The target was a DUF1508 domain-containing protein from Hyphomicrobiales. Its site combined a helical face, bearing both charged and hydrophobic side chains, with a neighbouring strand and loop.

Target sequence: MVSMIVFKPNPHALRVTPSAKEPGRFDWSIARDGVVVRQSVRSFGSEGASEADGDVAFREITARWQSAR

The binder was an antibody Fv, with its heavy chain (HC) and light chain (LC) each numbered sequentially. Residues without a chain label belong to the target.

Starting design: VH: EVQLVQSGAEVKKPGSSVKVSCKASGYTSTSVRISWVRQAPGQGLEWMGVIIPSSGSTNYAQKFQGRVTITADESTSTAYMELSSLRSEDTAVYYCARREGIEAQALAYWGQGTLVTVSS VL: NFMLTQPHSVSESPGKTVTISCTRSSGSITIYYVQWYQQRPGSAPTTVIYEYDKRPSGVPDRFSGSIDSSSNSASLTISGLKTEDEADYYCQSLESFFGPIVFGGGTKLTVL

Predicted starting complex, target first:
């Protein structure tokens, strides 16, 4: 049986976690196929703010990845 | 298994407010988010807004901005949706639905729905 | 800020196959997942497909999902139709992770 990875439309995933460096704040990261490929450079005061910023990066990195293929 | 149990049906007059509750059972977890989705008779599903209970962060559909307030009480595992200035067009079944964090983009669990009827 | 467009109704005979389309009006359908929900009268929606083509436990394998990036659309396919499949079907995707969540207009499936 061949594992056919049909061209994955988007292998990226966004995560938001409590900041280890700045308690009470939130960081984001983006993984590609489970490997982190980008992280926030600043922390955010709420999960929602972190998620919104990470979402912008998520769309950007996905578009670049799709163009380079 | 997570279950979402909503408060009972309500009959309201135009101009009043309604507050619907949604209690989670089956215990989990961090980073969940609760959305409220309504469905008018014979109509489709309409997203109203979301809350992340752990932080209280909310986002509302533009159509409902200014009329909807979504809150949560983590100590009781309960989310609430309050809709003010009710009109007959707000007659609908109101559902709460749960996503399991950012990575899970599906509304995996749905409450049973709460019928709100707005009539004079 | 986009719409998901579905046919208003589809019908087909028992044992046959039906495909319900879901077209995203702007932004690529490949960025955020597409889910499909089944709703029977008087009941809450339930998931039949998530993440484009995955089935939750308990959903029969005659339900399948796919996408077509060239038409910017997703499809729900139900093979071996049964009368119990008669329901409304909604596709769903995200505008962003923190919402909005966008539903298609819904498709009434009739099994004749």
């Amino acid at each position: 049986m061949v594992s056919m990875i049909v061209f994955k439309p988007n292998p990226h995933a966004l995560r938001v976690t409590p900041s280890a460096k700045e308690p009470g704040r939130f960081d984001w990261s983006i993984a590609r196929d489970g490997v982190v490929v980008r992280q926030s450079v600043r922390s955010f005061g709420s999960e929602g703010a972190s998620e919104a910023d990470g979402d912008v990066a998520f769309r950007e990195i996905t578009a670049r990845w799709q163009s380079a293929r | 298994e997570v279950q979402l149990v909503q408060s009972g049906a309500e009959v309201k007059k135009p101009g009043s407010s309604v507050k619907v509750s949604c209690k989670a059972s089956g215990y989990t977890s961090t980073s969940v988010r609760i959305s409220w989705v309504r469905q008018a008779p014979g109509q489709g599903l309409e997203w109203m807004g979301v809350i992340i209970p752990s932080s209280g962060s909310t986002n509302y559909a533009q159509k409902f901005q200014g009329r909807v307030t979504i809150t949560a009480d983590e100590s009781t595992s309960t989310a609430y949706m309050e809709l003010s200035s009710l009109r007959s067009e707000d007659t609908a079944v109101y559902y709460c639905a749960r996503r399991e964090g950012i990575e899970a983009q599906a509304l995996a669990y749905w409450g049973q729905g709460t019928l709100v009827t707005v009539s004079s | 800020n986009f719409m998901l467009t579905q046919p208003h109704s589809v019908s087909e005979s028992p044992g046959k196959t039906v495909t319900i389309s879901c077209t995203r009006s702007s932004g690529s359908i490949t960025i955020y997942y597409v889910q499909w929900y089944q709703q029977r009268p008087g009941s809450a929606p339930t998931t039949v497909i998530y993440e484009y083509d995955k089935r939750p436990s308990g959903v029969p394998d005659r339900f399948s999902g796919s996408i077509d990036s060239s038409s910017n659309s997703a499809s729900l396919t139900i093979s071996g139709l049964k009368t119990e499949d008669e329901a409304d079907y909604y596709c769903q995707s995200l505008e962003s992770f923190f919402g909005p969540i966008v539903f298609g207009g819904g498709t009434k499936l009739t099994v004749l």

All structures and mutation effects described here came from computation, not from experiment.

In the starting model, HC R33 formed a salt bridge with E51, while HC I102 and LC F97 packed against both L14 on the strand and E51 on the helix. LC Y32 lay further along the helix, hydrogen bonding to D55 and R59. Each candidate was built on and compared with the reference, meaning the best design up to that point.

The first candidate combined HC S57E with HC E103Q and ranked higher than the starting design. In CDR-H2, the serine had only grazed the target, whereas the longer glutamate hydrogen bonded to S46 and the backbone of G48. In CDR-H3, glutamine gave up a salt bridge with R15 and packed against A13. Either mutation could have supplied the gain, and both entered the reference.

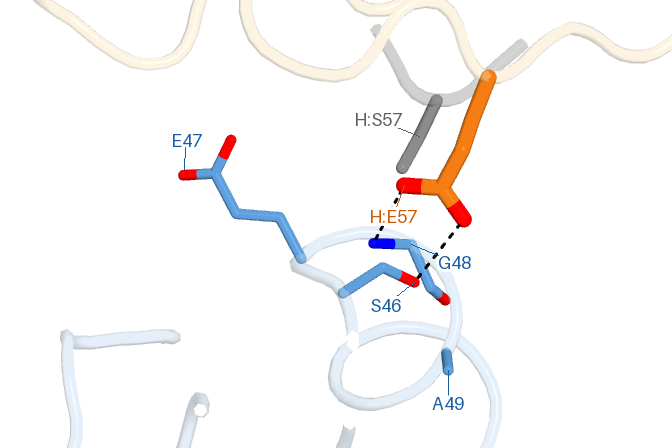
HC S57E beside S46, E47, G48 and A49, with the old side chain gray, the new one orange and target residues blue. In every panel, a dashed line is a polar contact in that particular model; some don't hold up in repeat predictions, and the text doesn't count them.

LC E95D, in CDR-L3, was predicted to weaken binding greatly. A marginal contact with R59 became a backbone hydrogen bond, but LC T30 left P9 and LC F98 lost a backbone hydrogen bond to E51. Shortening the side chain may have disturbed the surrounding loops, though the contacts did not clearly explain so large a drop.

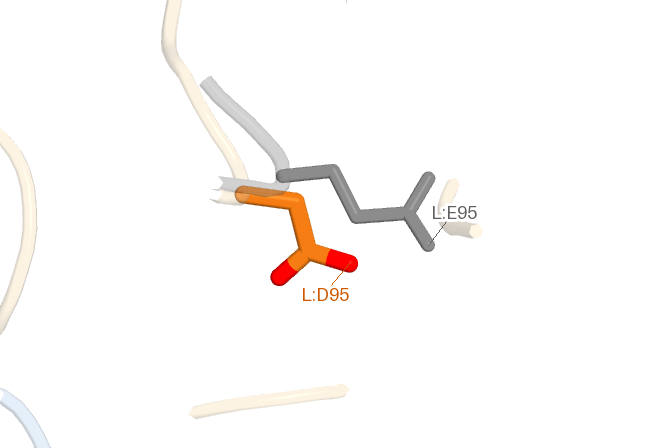
LC E95D, with no target residue near enough to be shown.

With HC Q103T, the design ranked far lower. Packing moved from A13 to L14, and the LC F98 backbone bond to E51 disappeared. Threonine is short and branches close to the backbone, so it may have fitted the strand less well than glutamine.

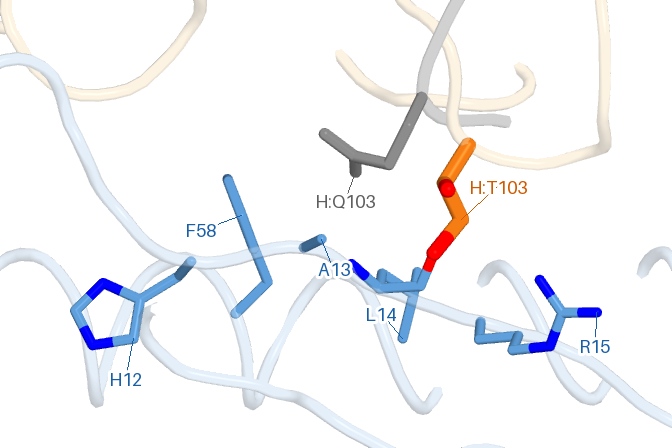
HC Q103T with H12, A13, L14, R15 and F58.

Pairing LC Y52N with LC F97P gave a candidate that severely underperformed in silico. The tyrosine had rested on P9, while the phenylalanine had packed against L14, E51, D55 and F58 and made a backbone hydrogen bond to D55. No reliable model of the new complex emerged. Proline lacks both an aromatic ring and a backbone NH, making it a plausible cause, but its effect was not isolated.

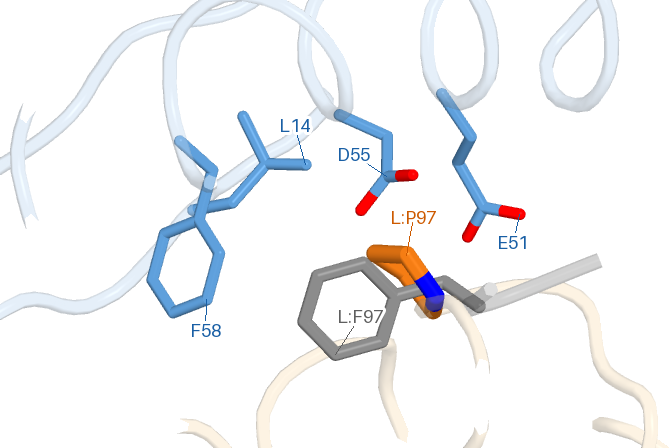
LC F97P with L14, E51, D55 and F58.

The candidate carrying LC Y32H, in CDR-L1, was predicted to bind much more weakly. Histidine preserved the hydrogen bond to D55 and the packing against F58 and R59, but not the hydrogen bond to R59. LC T30 also lost its packing against P9. Tyrosine's longer reach probably let it engage both charged residues at once.

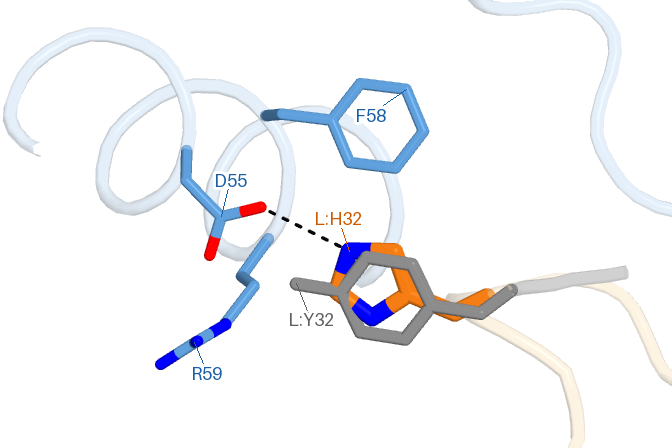
LC Y32H beside D55, F58 and R59.

HC S54N and HC E57Y together ranked far below the reference. Asparagine lost the serine's hydrogen bond to E47, and tyrosine replaced the glutamate's bonds to S46 and G48 with packing against G48. Added bulk seemed a poor substitute for well-placed polar groups at this end of the helix, although the two effects could not be separated.

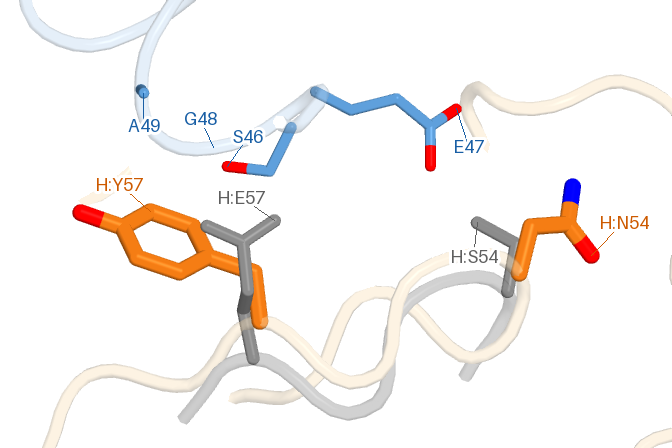
HC E57Y and HC S54N near S46, E47, G48 and A49.

The combination of HC R33Y and HC E57T was predicted to weaken binding sharply. In CDR-H1, tyrosine hydrogen bonded to E51 and packed against it, but could not pair with its charge as arginine had. Threonine scarcely reached S46 and G48. The lost salt bridge, the lost hydrogen bonds or both may have been responsible.

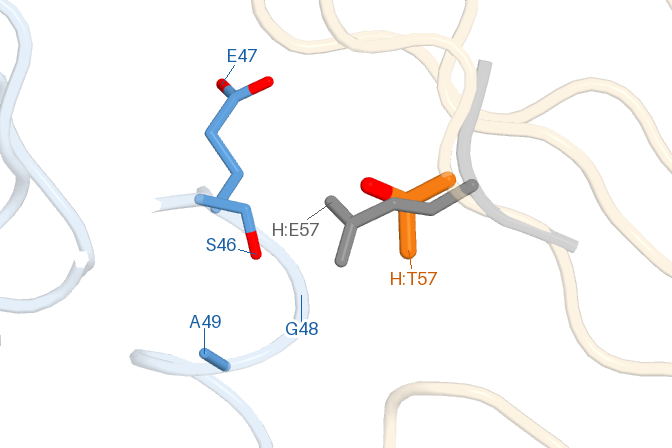
HC E57T near S46, E47, G48 and A49.

LC S96K, in CDR-L3, outperformed the reference in silico. Serine had only brushed D55 and R59, and lysine placed a positive charge near R59, which would ordinarily be unfavourable. The contacts therefore did not explain the gain, although longer-range attraction to acidic D55 was one possibility. The mutation was carried forward.

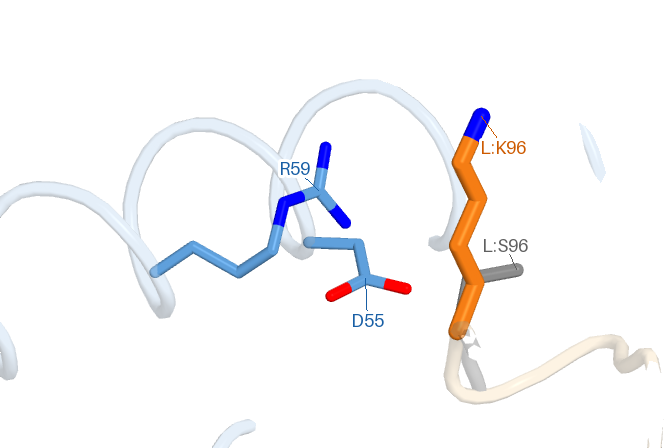
LC S96K beside D55 and R59.

A candidate with HC E57D and LC F97M ranked lower. Aspartate retained the hydrogen bonds to S46 and G48, and methionine touched the same residues as phenylalanine, so no missing contact accounted for the result. A flexible thioether chain may have filled the patch by L14 and F58 less well than a rigid ring, though the aspartate could also have contributed.

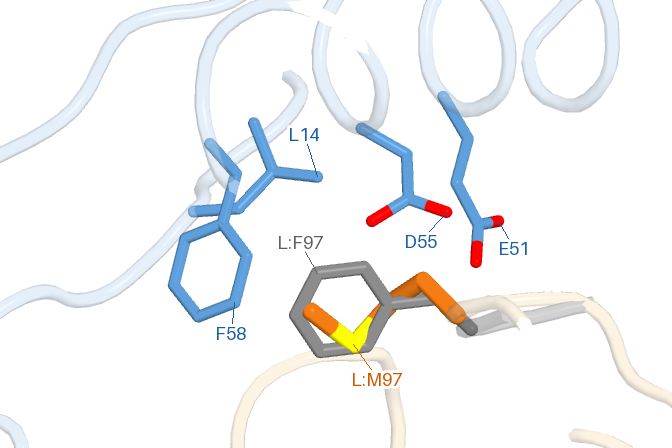
LC F97M with L14, E51, D55 and F58.

HC R33N with HC Q103Y underperformed by a wide margin in silico. These mutations removed the arginine that paired with E51 and the glutamine that lay against A13. The modelled complex was too uncertain to show what the replacements did, and neither could be blamed alone.

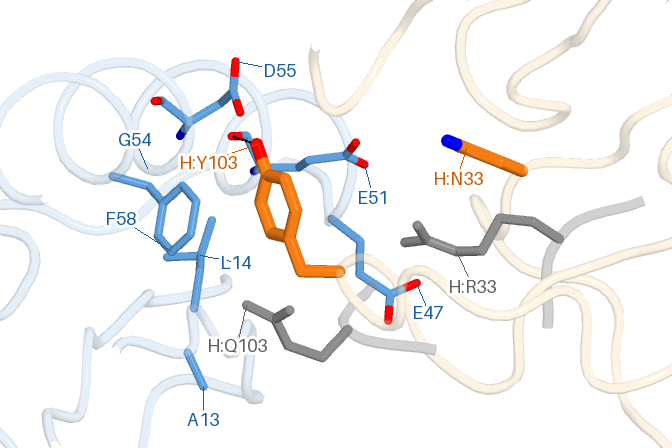
HC Q103Y and HC R33N with A13, L14, E47, E51, G54, D55 and F58.

Reversing a charge with LC K96E was predicted to weaken binding. Lysine had been close to positively charged R59, and glutamate was now close to negatively charged D55. Each faced a like charge, so the preference for lysine suggested that the acidic character of the helix mattered more here.

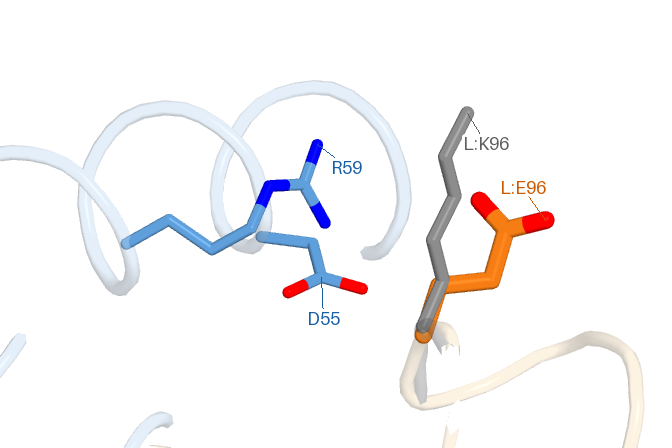
LC K96E beside D55 and R59.

LC Y52M, in CDR-L2, left the ranking essentially unchanged. Methionine made only glancing contact with P9, where tyrosine had packed, while LC Y33 gained a hydrogen bond to the backbone of N10. Either the ring contributed little or the new bond offset its loss. The reference kept its tyrosine.

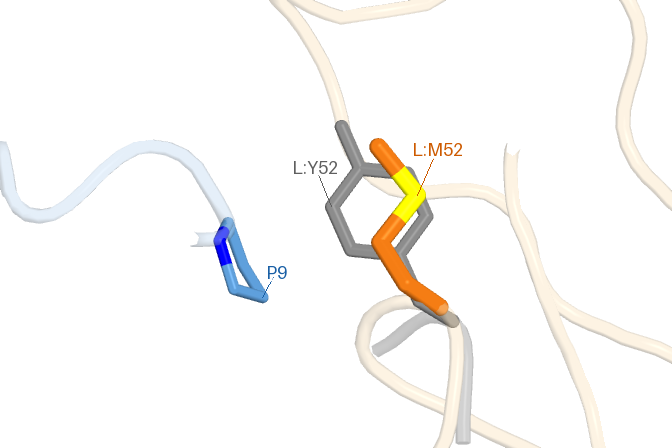
LC Y52M next to P9.

With LC Y32R, the antibody was predicted to bind far more weakly. Arginine formed a salt bridge with D55 and still packed against F58, but set a positive charge beside R59, tyrosine's former hydrogen bond partner. LC I31 also came away from F58, and LC F97 lost its backbone bond to D55. As with histidine, satisfying only the acidic member of the pair appeared insufficient.

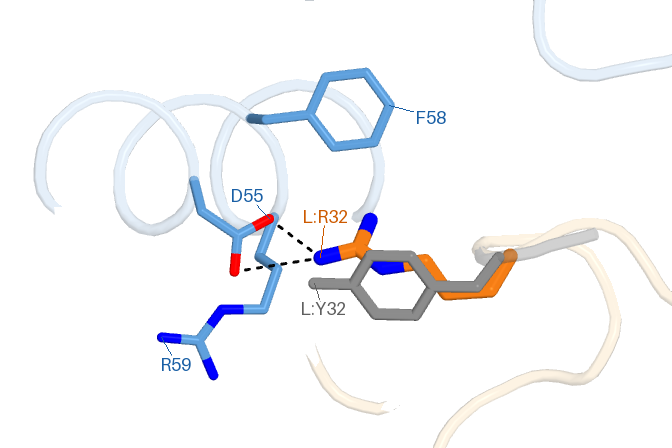
LC Y32R beside D55, F58 and R59.

Introducing HC E57Q and HC Q103R produced a much lower-ranking candidate. Glutamine kept the hydrogen bonds to S46 and G48, though without a charge. Arginine packed against R15, bringing two positive groups together, and the LC F98 backbone bond to E51 was lost. Repulsion from R15 was a likely factor, but neutralising HC E57 may have mattered too.

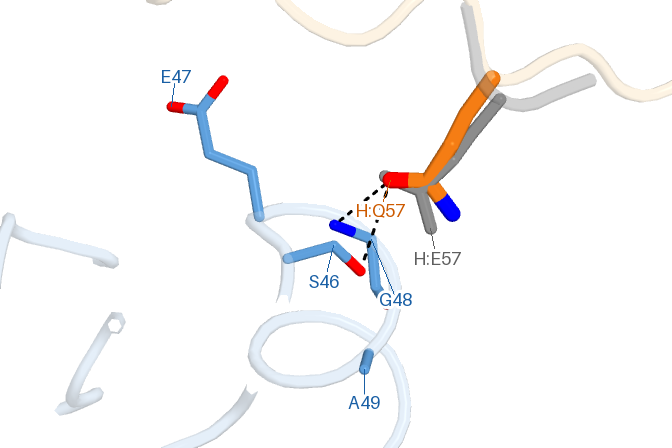
HC E57Q near S46, E47, G48 and A49.

HC I52R, in CDR-H2, was predicted to strengthen binding. Isoleucine had merely skimmed E47, G48 and E51, whereas arginine joined HC R33 in forming a salt bridge with E51. HC E57 lost its hydrogen bonds to S46 and G48, and LC F98 its backbone bond to E51, but the new charge pair apparently outweighed those losses. This candidate became the reference.

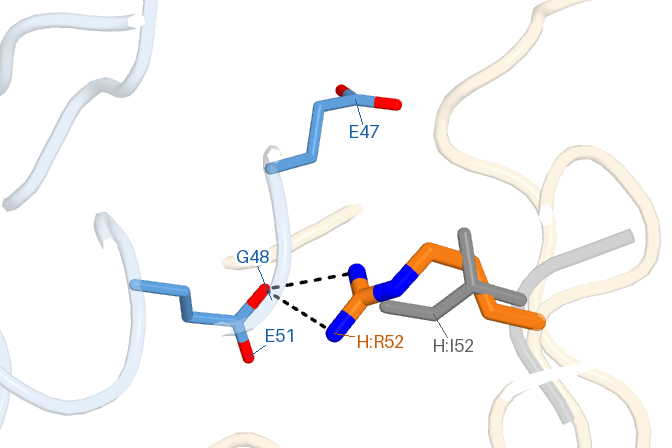
HC I52R beside E47, G48 and E51.

HC E57D, this time on its own, ranked about level with the reference and was not adopted. With HC R52 present, both glutamate and aspartate hardly reached G48, which probably explained why their length made little difference.

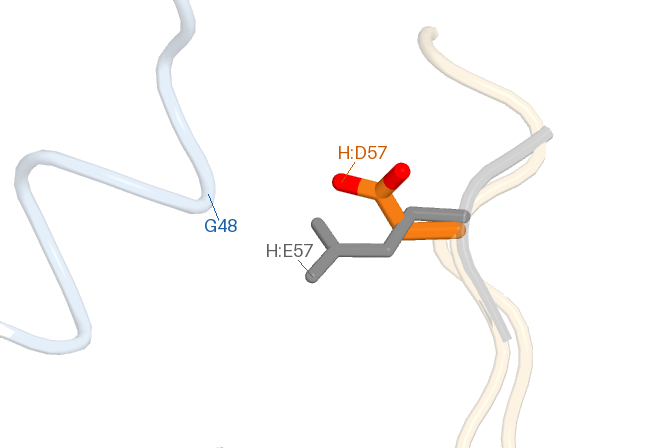
HC E57D next to G48.

The best design overall carried HC I52R, HC S57E, HC E103Q and LC S96K. It ranked far higher than the starting design, and its interface was modelled with confidence.

Final design: VH: EVQLVQSGAEVKKPGSSVKVSCKASGYTSTSVRISWVRQAPGQGLEWMGVIRPSSGETNYAQKFQGRVTITADESTSTAYMELSSLRSEDTAVYYCARREGIQAQALAYWGQGTLVTVSS VL: NFMLTQPHSVSESPGKTVTISCTRSSGSITIYYVQWYQQRPGSAPTTVIYEYDKRPSGVPDRFSGSIDSSSNSASLTISGLKTEDEADYYCQSLEKFFGPIVFGGGTKLTVL

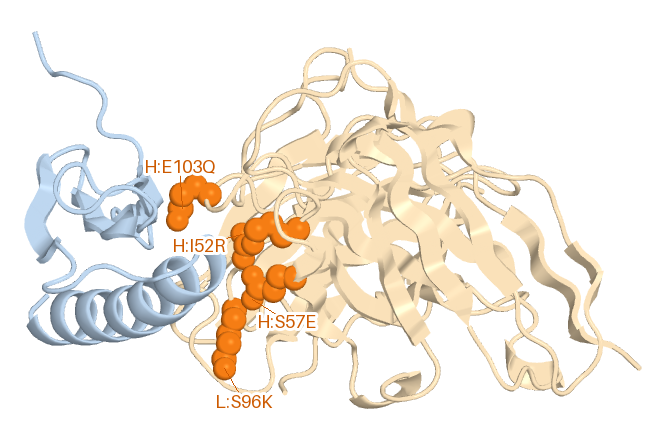
The final complex, with the target pale blue, the binder pale orange and the mutated side chains as orange spheres.

Taken together, the predictions favoured positive charge around E51, supplied by arginines at HC 33 and HC 52. They favoured tyrosine at LC 32, where a neutral, polar aromatic side chain could hydrogen bond to both D55 and R59 while resting on F58. Hydrophobic packing around L14 came from HC I102, which was never varied, and LC F97, whose replacements ranked lower but were tested only alongside other mutations. Glutamine was preferred at HC 103, against A13 and the L14 backbone, and lysine at LC 96, for less clear reasons. LC 52 tolerated methionine, and HC 57 accepted either acidic residue once HC R52 was in place.

The predictions disfavoured shortening LC E95, an acid at LC 96, threonine at HC 103, and histidine or arginine at LC 32. Paired mutations also cautioned against replacing HC R33, putting proline at LC 97 or setting an arginine against R15. A new salt bridge was favoured at E51, but not at D55 when it came at the cost of the hydrogen bond to R59.